How can a small helical protein hold a surface that mixes charged, polar and oily side chains? Burying oily groups rewards binding, but burying a charge without a partner carries a cost. That is the problem at this site, spread over the helices, strands and loops of an HxlR family transcriptional regulator from Eubacteriales.

Target sequence, possibly one domain of the protein: MRAAKEGIPVKKEKEKKKKRTRTAEEPERAELAGLPQAPEPDGTKDSLELLHRKLGGKWKPRILWVLRGGESLRYREIKAGVAGITDMMLSQSLRELSEEGMVERRQFQEIPPRVEYQITPVGAGALPGLELLAKWIKNNFE

Starting minibinder: SESEERIRRALEAFIEMAYFLEKNGEIPDKYEKRYEKEAKKLNKEEKKIFKKLAKKAQKEIKKEAQ

Here is the predicted structure of the unmutated complex.
């Protein structure tokens, strides 16, 4: 198992020479030859990066939480449930959540127009994880 | 007339709301509240006239937004 990818001493990298720039006196690397390689690129690290893009930031998790009951809500009802959010941030967050398939936006053909938002099955699938994180935060940072 | 002025105010509130919706995809609280305040002042006859004008305005707003 190779537990350390770049036991640099120093580097790195090393880069370059890469290969041949390395001295013959690297016994610690040889002694670690039986260690497993670093995890595959598509492991938990990649998923956490995607999590940040899809559900990161100050507002998106809170917006999903407001919609957790599954009811179709109007813009003002969502805004009332997210303390401190501005119209700019709520508009942007709802647009992104809708584009990502986590929230469904419905505009009804009537006068006046009525626009409502509802959590989708994809968005609802994140709620158990958000709840676990919320409980962990509460339990550890009281 | 008073009736025409009530219809005009409701139409202005509707147009601001419809324009914002067309440009931004949602209806913030302040636009909805303003519209509701003006619209509830209309009687049945005034509402009929208002709805015809609002439908026409909405069509123009959608055309302009393209």
């Amino acid at each position: 198992m190779r537990a350390a990818k770049e036991g640099i001493p120093v580097k790195k990298e090393k880069e370059k020479k890469k290969k041949r720039t390395r001295t013959a006196e690297e016994p610690e690397r040889a002694e670690l030859a039986g260690l497993p390689q670093a995890p595959e690129p598509d492991g938990t690290k990649d998923s956490l990066e995607l999590l940040h893009r899809k559900l990161g930031g100050k507002w998106k998790p809170r917006i999903l939480w407001v919609l957790r009951g599954g009811e179709s809500l109007r813009y003002r009802e969502i805004k009332a449930g997210v303390a401190g959010i501005t119209d700019m941030m709520l508009s942007q967050s709802l647009r992104e959540l809708s584009e990502e398939g986590m929230v469904e936006r419905r505009q009804f053909q009537e006068i006046p127009p009525r626009v409502e938002y509802q959590i989708t099955p994809v968005g609802a699938g994140a709620l158990p994880g958000l709840e676990l994180l919320a409980k962990w935060i509460k339990n550890n940072f009281e | 007339s008073e009736s025409e002025e009530r219809i005009r105010r409701a139409l202005e509130a509707f147009i601001e709301m419809a324009y914002f919706l067309e440009k931004n995809g949602e209806i913030p609280d302040k636009y909805e509240k303003r519209y509701e305040k003006e619209a509830k002042k209309l009687n049945k006859e005034e509402k009929k006239i208002f709805k015809k004008l609002a439908k026409k305005a909405q069509k123009e707003i959608k055309k302009e937004a393209q």

Every structure and binding effect described here is a computed prediction, not a measurement. Each round mutates the template, the best design so far, which at first has no reliable placement on the target. Mutations are always in the 66-residue binder, and residues numbered higher belong to the target.

## Round 1

Q: Does L21Q+E26V make this a better binder?

A: No, a worse one, as predicted. The binder's first helix trades an oily leucine for polar glutamine, and the following loop trades a charge for valine. Neither design docks convincingly, so no contact explains the decline.

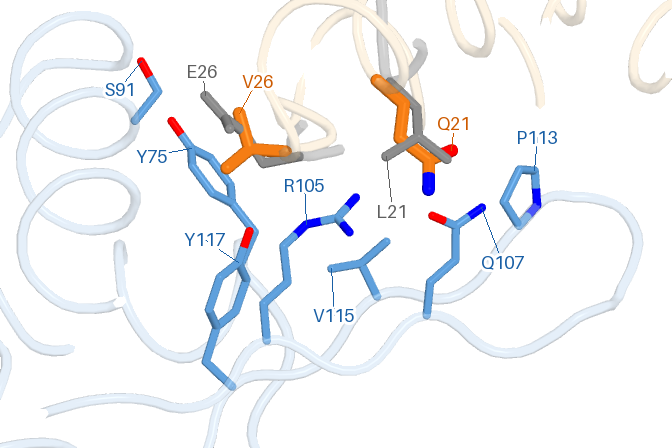
L21Q+E26V near target Y75, S91, Q107 and V115, with old side chains in gray, new ones in orange and target residues in blue. Only one of the repeated predictions is pictured each time, with dashes for its possible hydrogen bonds; some don't hold up in repeat predictions, and the text doesn't count them.

## Round 2

Q: What binding outcome is expected from G25N?

A: Likely impaired relative to the template. Asparagine restricts a loop position where glycine allows unusual backbone angles. That may matter, but the binder's placement is too uncertain to tell.

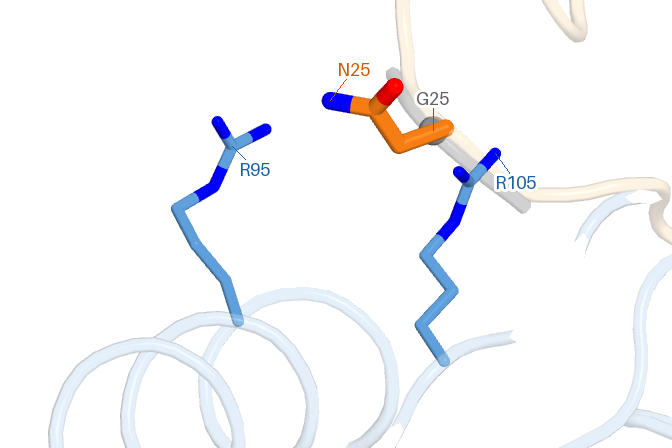
G25N with target R95 and R105.

## Round 3

Q: With L21F+K51R, is binding tightened or loosened?

A: Seemingly neither, in the model. Position 21 grows but stays hydrophobic, and position 51 in the third helix stays positive. The binder remains unplaced, and the template is kept.

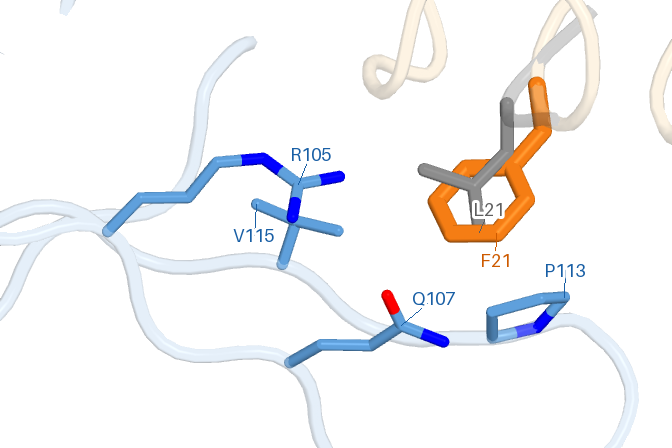
L21F with target R105, Q107, P113 and V115.

## Round 4

Q: Does L21Y improve the binder?

A: No, it is predicted to be worse. Tyrosine brings a ring and a polar hydroxyl to the first helix, but there are no dependable contacts to show why it fares poorly.

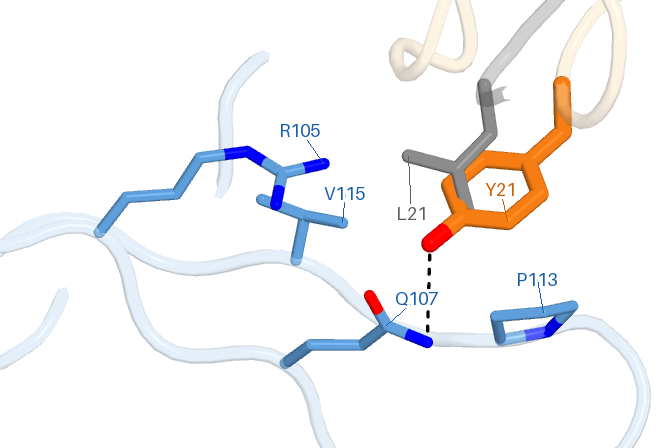
L21Y with target R105, Q107, P113 and V115.

## Round 5

Q: How is D29Y expected to compare with the template?

A: Binding is likely impaired. An aromatic ring replaces a negative charge early in the second helix. With docking still unresolved, the cause is unknown.

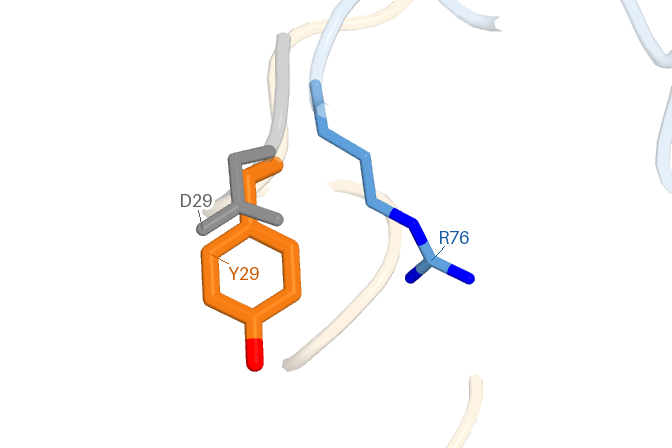
D29Y beside target R76.

## Round 6

Q: With E36L+A54V, does binding tighten or loosen?

A: It loosens, by the look of the prediction. The second helix loses a charge and the third gains a branched side chain. The added oily surface gives no settled interface to interpret.

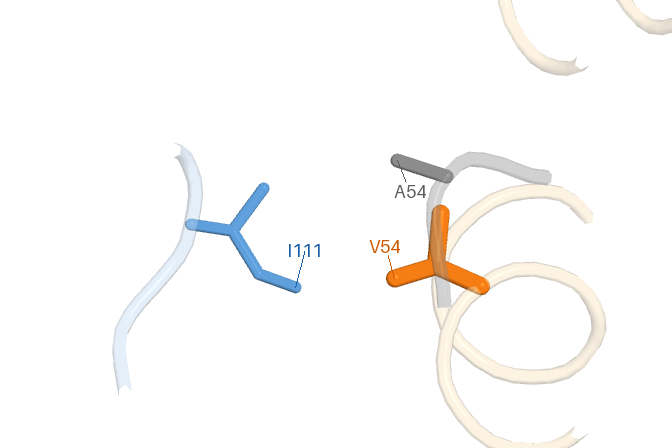
A54V beside target I111.

## Round 7

Q: Does L21P+I27L make a better binder?

A: No, a worse one in the calculation. Proline can disrupt a helix, while leucine reshapes a loop side chain. With no trustworthy complex, neither can be singled out.

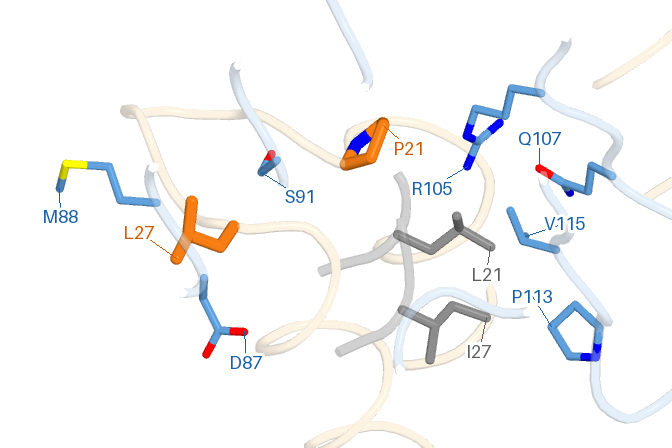
L21P+I27L with target D87, S91, Q107, P113 and V115.

## Round 8

Q: What is the expected effect of G25Q?

A: Likely impaired binding. As with asparagine, this may reflect a loop that needs glycine's freedom, though contacts again offer no evidence. The starting design is still the template.

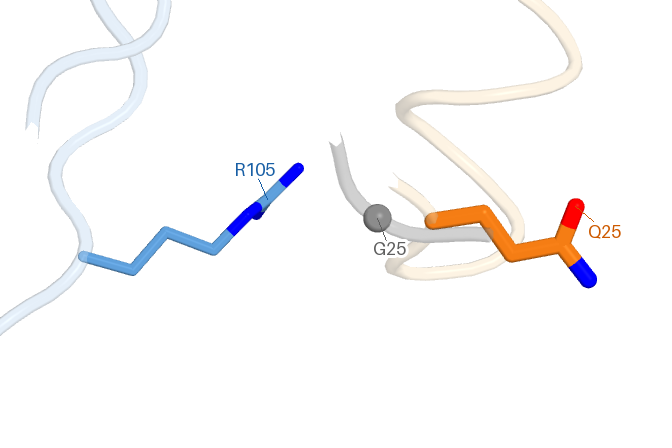
G25Q beside target R105.

## Round 9

Q: With F14L+F20Y, is binding tightened or loosened?

A: Greatly tightened, by the look of the model, and this design becomes the template. The previously unplaced binder now docks in a defined way. In its first helix, L14 nestles against target I111 and P112, while Y20 makes no lasting contact with the target.

Leucine plausibly fits this oily target loop better than a rigid ring does. Y20 could help indirectly through the binder's fold, however, so the credit belongs to the pair.

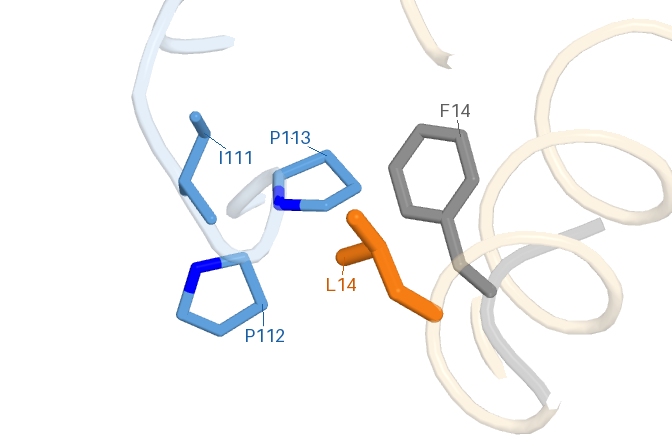
F14L with target I111, P112 and P113.

## Round 10

Q: Does I27L+E36D make this a better binder?

A: No, the prediction is for a worse one. In the binder's loop, I27 rests on target P113 and V115, whereas L27 only grazes these, Y75 and Y117. In the second helix, E36 forms a salt bridge with target R76 that D36 does not keep. Binder E32 also stops leaning on R76.

Both mutations preserve chemistry but change geometry. Leucine branches at a different carbon and aspartate has a shorter reach, so either could account for the loss.

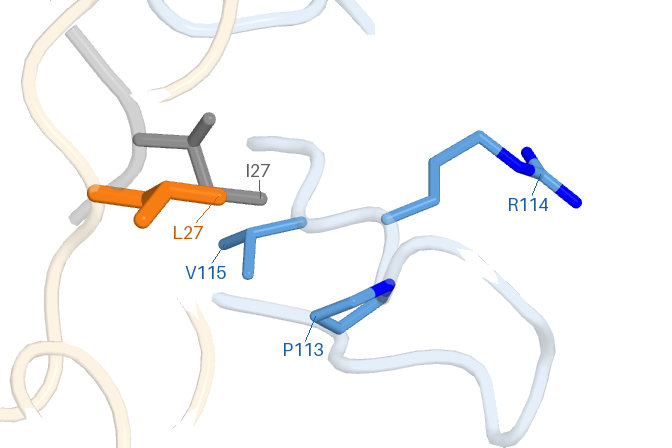
I27L with target P113, R114 and V115.

## Round 11

Q: What binding outcome is expected from L21Q+E26D?

A: Likely impaired relative to the template. Binder L21 lies against target Q107, P113 and V115. Glutamine adds a hydrogen bond to Q107 but lets go of P113. At position 26, aspartate keeps glutamate's hydrogen bond to target S91 but no longer reaches Y75.

Binder P28 and D29 gain contact with Y75, while E32 loses its packing against R76 and F50 leaves I111. The new hydrogen bond apparently does not repay the lost packing.

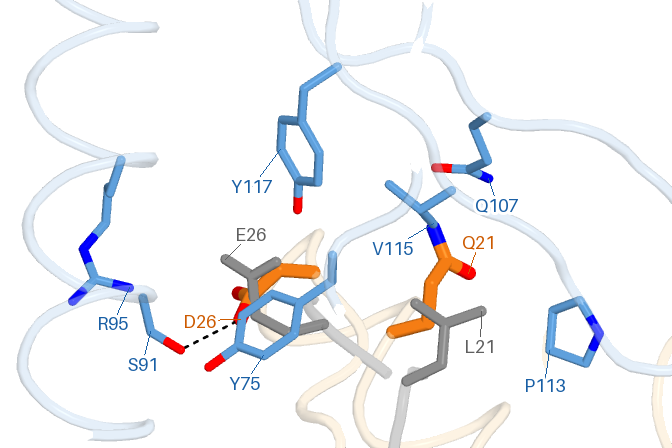
L21Q+E26D with target Y75, S91, Q107, P113 and V115.

## Round 12

Q: With L14Q+E26R, is binding tightened or loosened?

A: Greatly loosened, according to the model, which can no longer place the binder reliably. A polar amide replaces the leucine that meets target I111 and P112. A long positive side chain replaces the glutamate that meets Y75 and S91. Either could be a poor match, and this round cannot separate them.

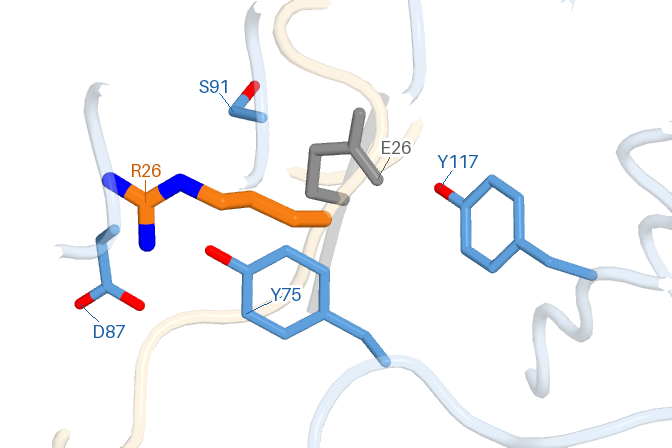
E26R with target Y75, D87, S91 and Y117.

## Round 13

Q: Does G25N make the current template a better binder?

A: No, a worse one, as computed. Binder G25 hydrogen-bonds to target R105 through its backbone. N25 keeps that bond, adds a backbone bond to Y117 and presses against R105. These gains do not explain the decline. Since every replacement of this glycine has fared worse, strain in the loop is a reasonable guess.

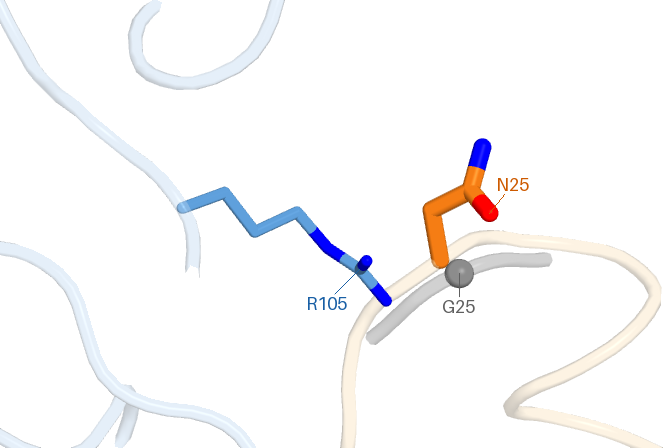
G25N beside target R105.

## Round 14

Q: How is L14F+A54W expected to affect binding?

A: It is likely much impaired, and the defined docking disappears. Binder L14 touches target I111 and P112, and A54 meets I111 from the third helix. Large rings at these positions may crowd the target loop. That fits the starting design's uncertain placement with F14, but tryptophan alone could also be responsible.

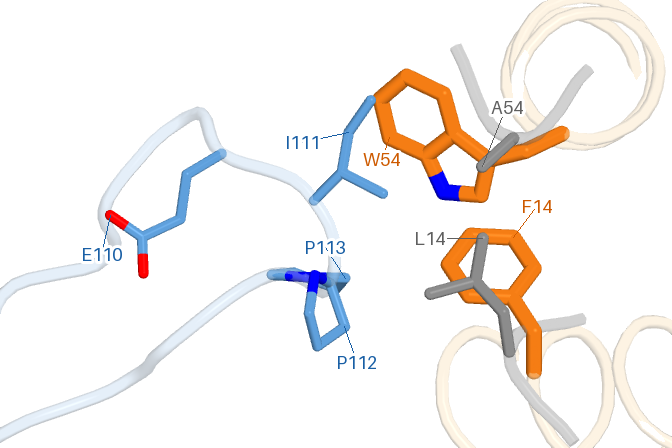
L14F+A54W with target E110, I111, P112 and P113.

## Round 15

Q: With L21K, is binding tightened or loosened?

A: Sharply loosened, by the look of the prediction, and no dependable complex remains. Lysine puts a positive charge where binder L21 covers target Q107, P113 and V115, none of which can neutralize it. The position seems to want a nonpolar side chain: only the design with phenylalanine held level, and that was before docking was defined.

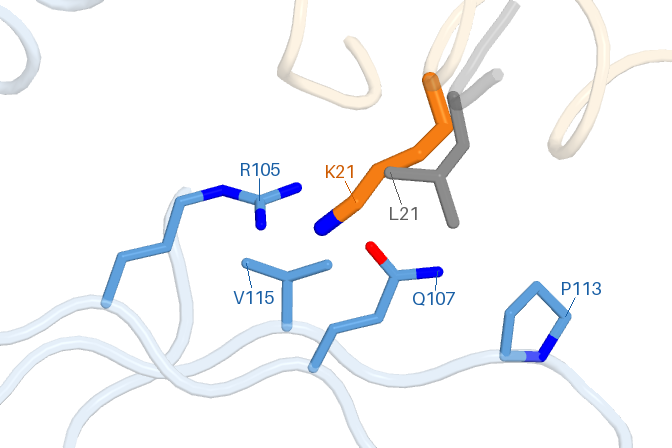
L21K laid onto the earlier design's pose, with target R105, Q107, P113 and V115.

## Round 16

Q: Does P28L make this a better binder?

A: Yes, it is predicted to, and the mutation joins the template. In the binder's loop, P28 only brushes target Y75 and D87, whereas L28 settles against both. Neighboring I27 also gains contact with target R114. Leucine probably helps by reaching the tyrosine ring, and removing proline may let the loop adjust.

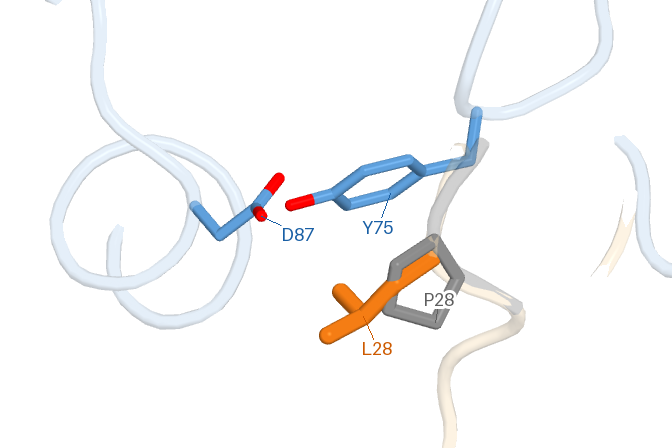
P28L with target Y75 and D87.

## Round 17

Q: What binding outcome is expected from Y35I+K55R?

A: Likely far worse than the template, with the binder's placement now uncertain. Y35, in the second helix, lies against target P112, while K55, in the third, only skims I111. Aromatic rings stack well on proline, so losing the tyrosine is a plausible cause, although K55R cannot be cleared.

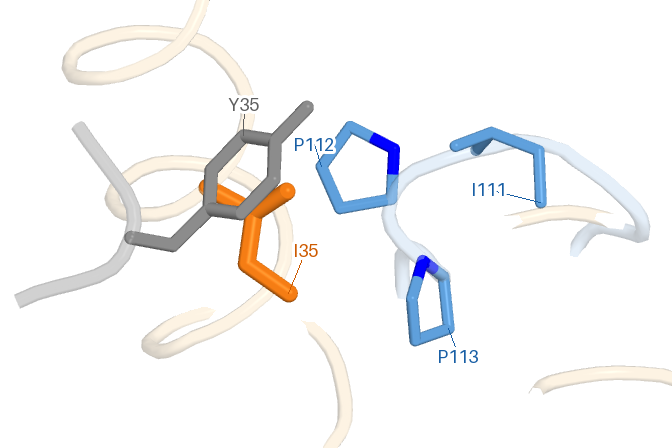
Y35I laid onto the earlier design's pose, with target I111, P112 and P113.

## Round 18

Q: With E26L+K33E, is binding tightened or loosened?

A: Tightened, by the look of the model, and both mutations are kept. Binder L26 maintains glutamate's contact with target Y75 and S91 but gives up the hydrogen bond that E26 makes to Y117 in this template. Position 33, in the second helix, has only glancing contact with target R76 before and after. Binder D29 moves its salt bridge from R76 to K79, coming close to the similarly charged D87.

Leucine may be cheaper to bury than glutamate, and E33 may suit the positive surroundings. Neither is tested alone, and the designs with V26, D26 or R26, all of which fared worse, also carry a second mutation.

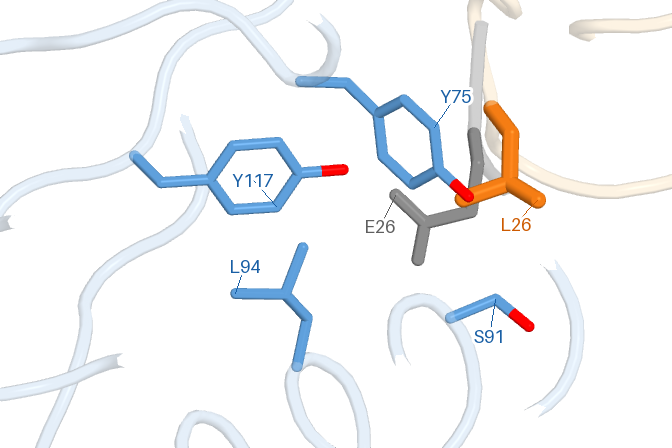
E26L with target Y75, S91, L94 and Y117.

## What the target wants

The best design carries F14L+F20Y+E26L+P28L+K33E. It has a confidently modelled interface and is predicted to bind far better than the start.

Final sequence: SESEERIRRALEALIEMAYYLEKNGLILDKYEERYEKEAKKLNKEEKKIFKKLAKKAQKEIKKEAQ

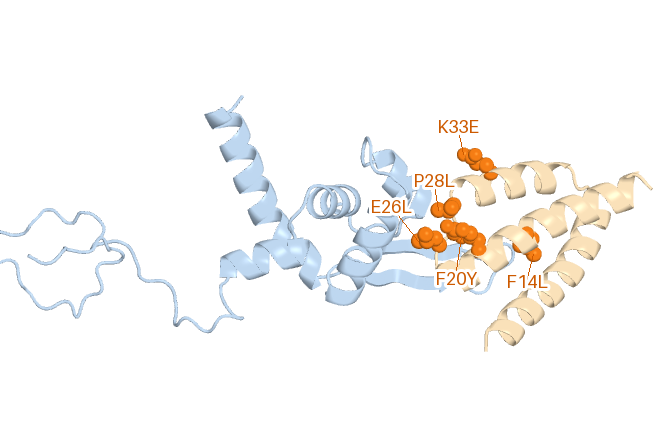
The final complex, with the target in pale blue, the binder in pale orange and side chains that differ from the start as orange spheres.

The predictions favor close nonpolar packing around the target's I111, P112 and P113. Binder L14, M17 and aromatic Y35 cover the prolines, while F50, small A54 and K55 meet I111, and Q58 hydrogen-bonds to the backbone of target E110. Binder L21 and I27 extend the hydrophobic contact to target V115.

In the binder's loop, the models favor glycine at 25, its backbone bonded to target R105, and leucines at 26 and 28 against target Y75. Along the second helix, they favor acids that can reach the target's positive charges: D29 to K79, E32 to R74 and R76, and E36 to R76.

The clearest things to avoid are a positive charge at binder position 21 and the replacement of G25. Paired mutations also caution against polar groups at 14 or 21, bulky rings at 14 and 54, reshaping I27, shortening E36 and removing the ring at 35. At this site, an extra hydrogen bond is no assurance of better predicted binding.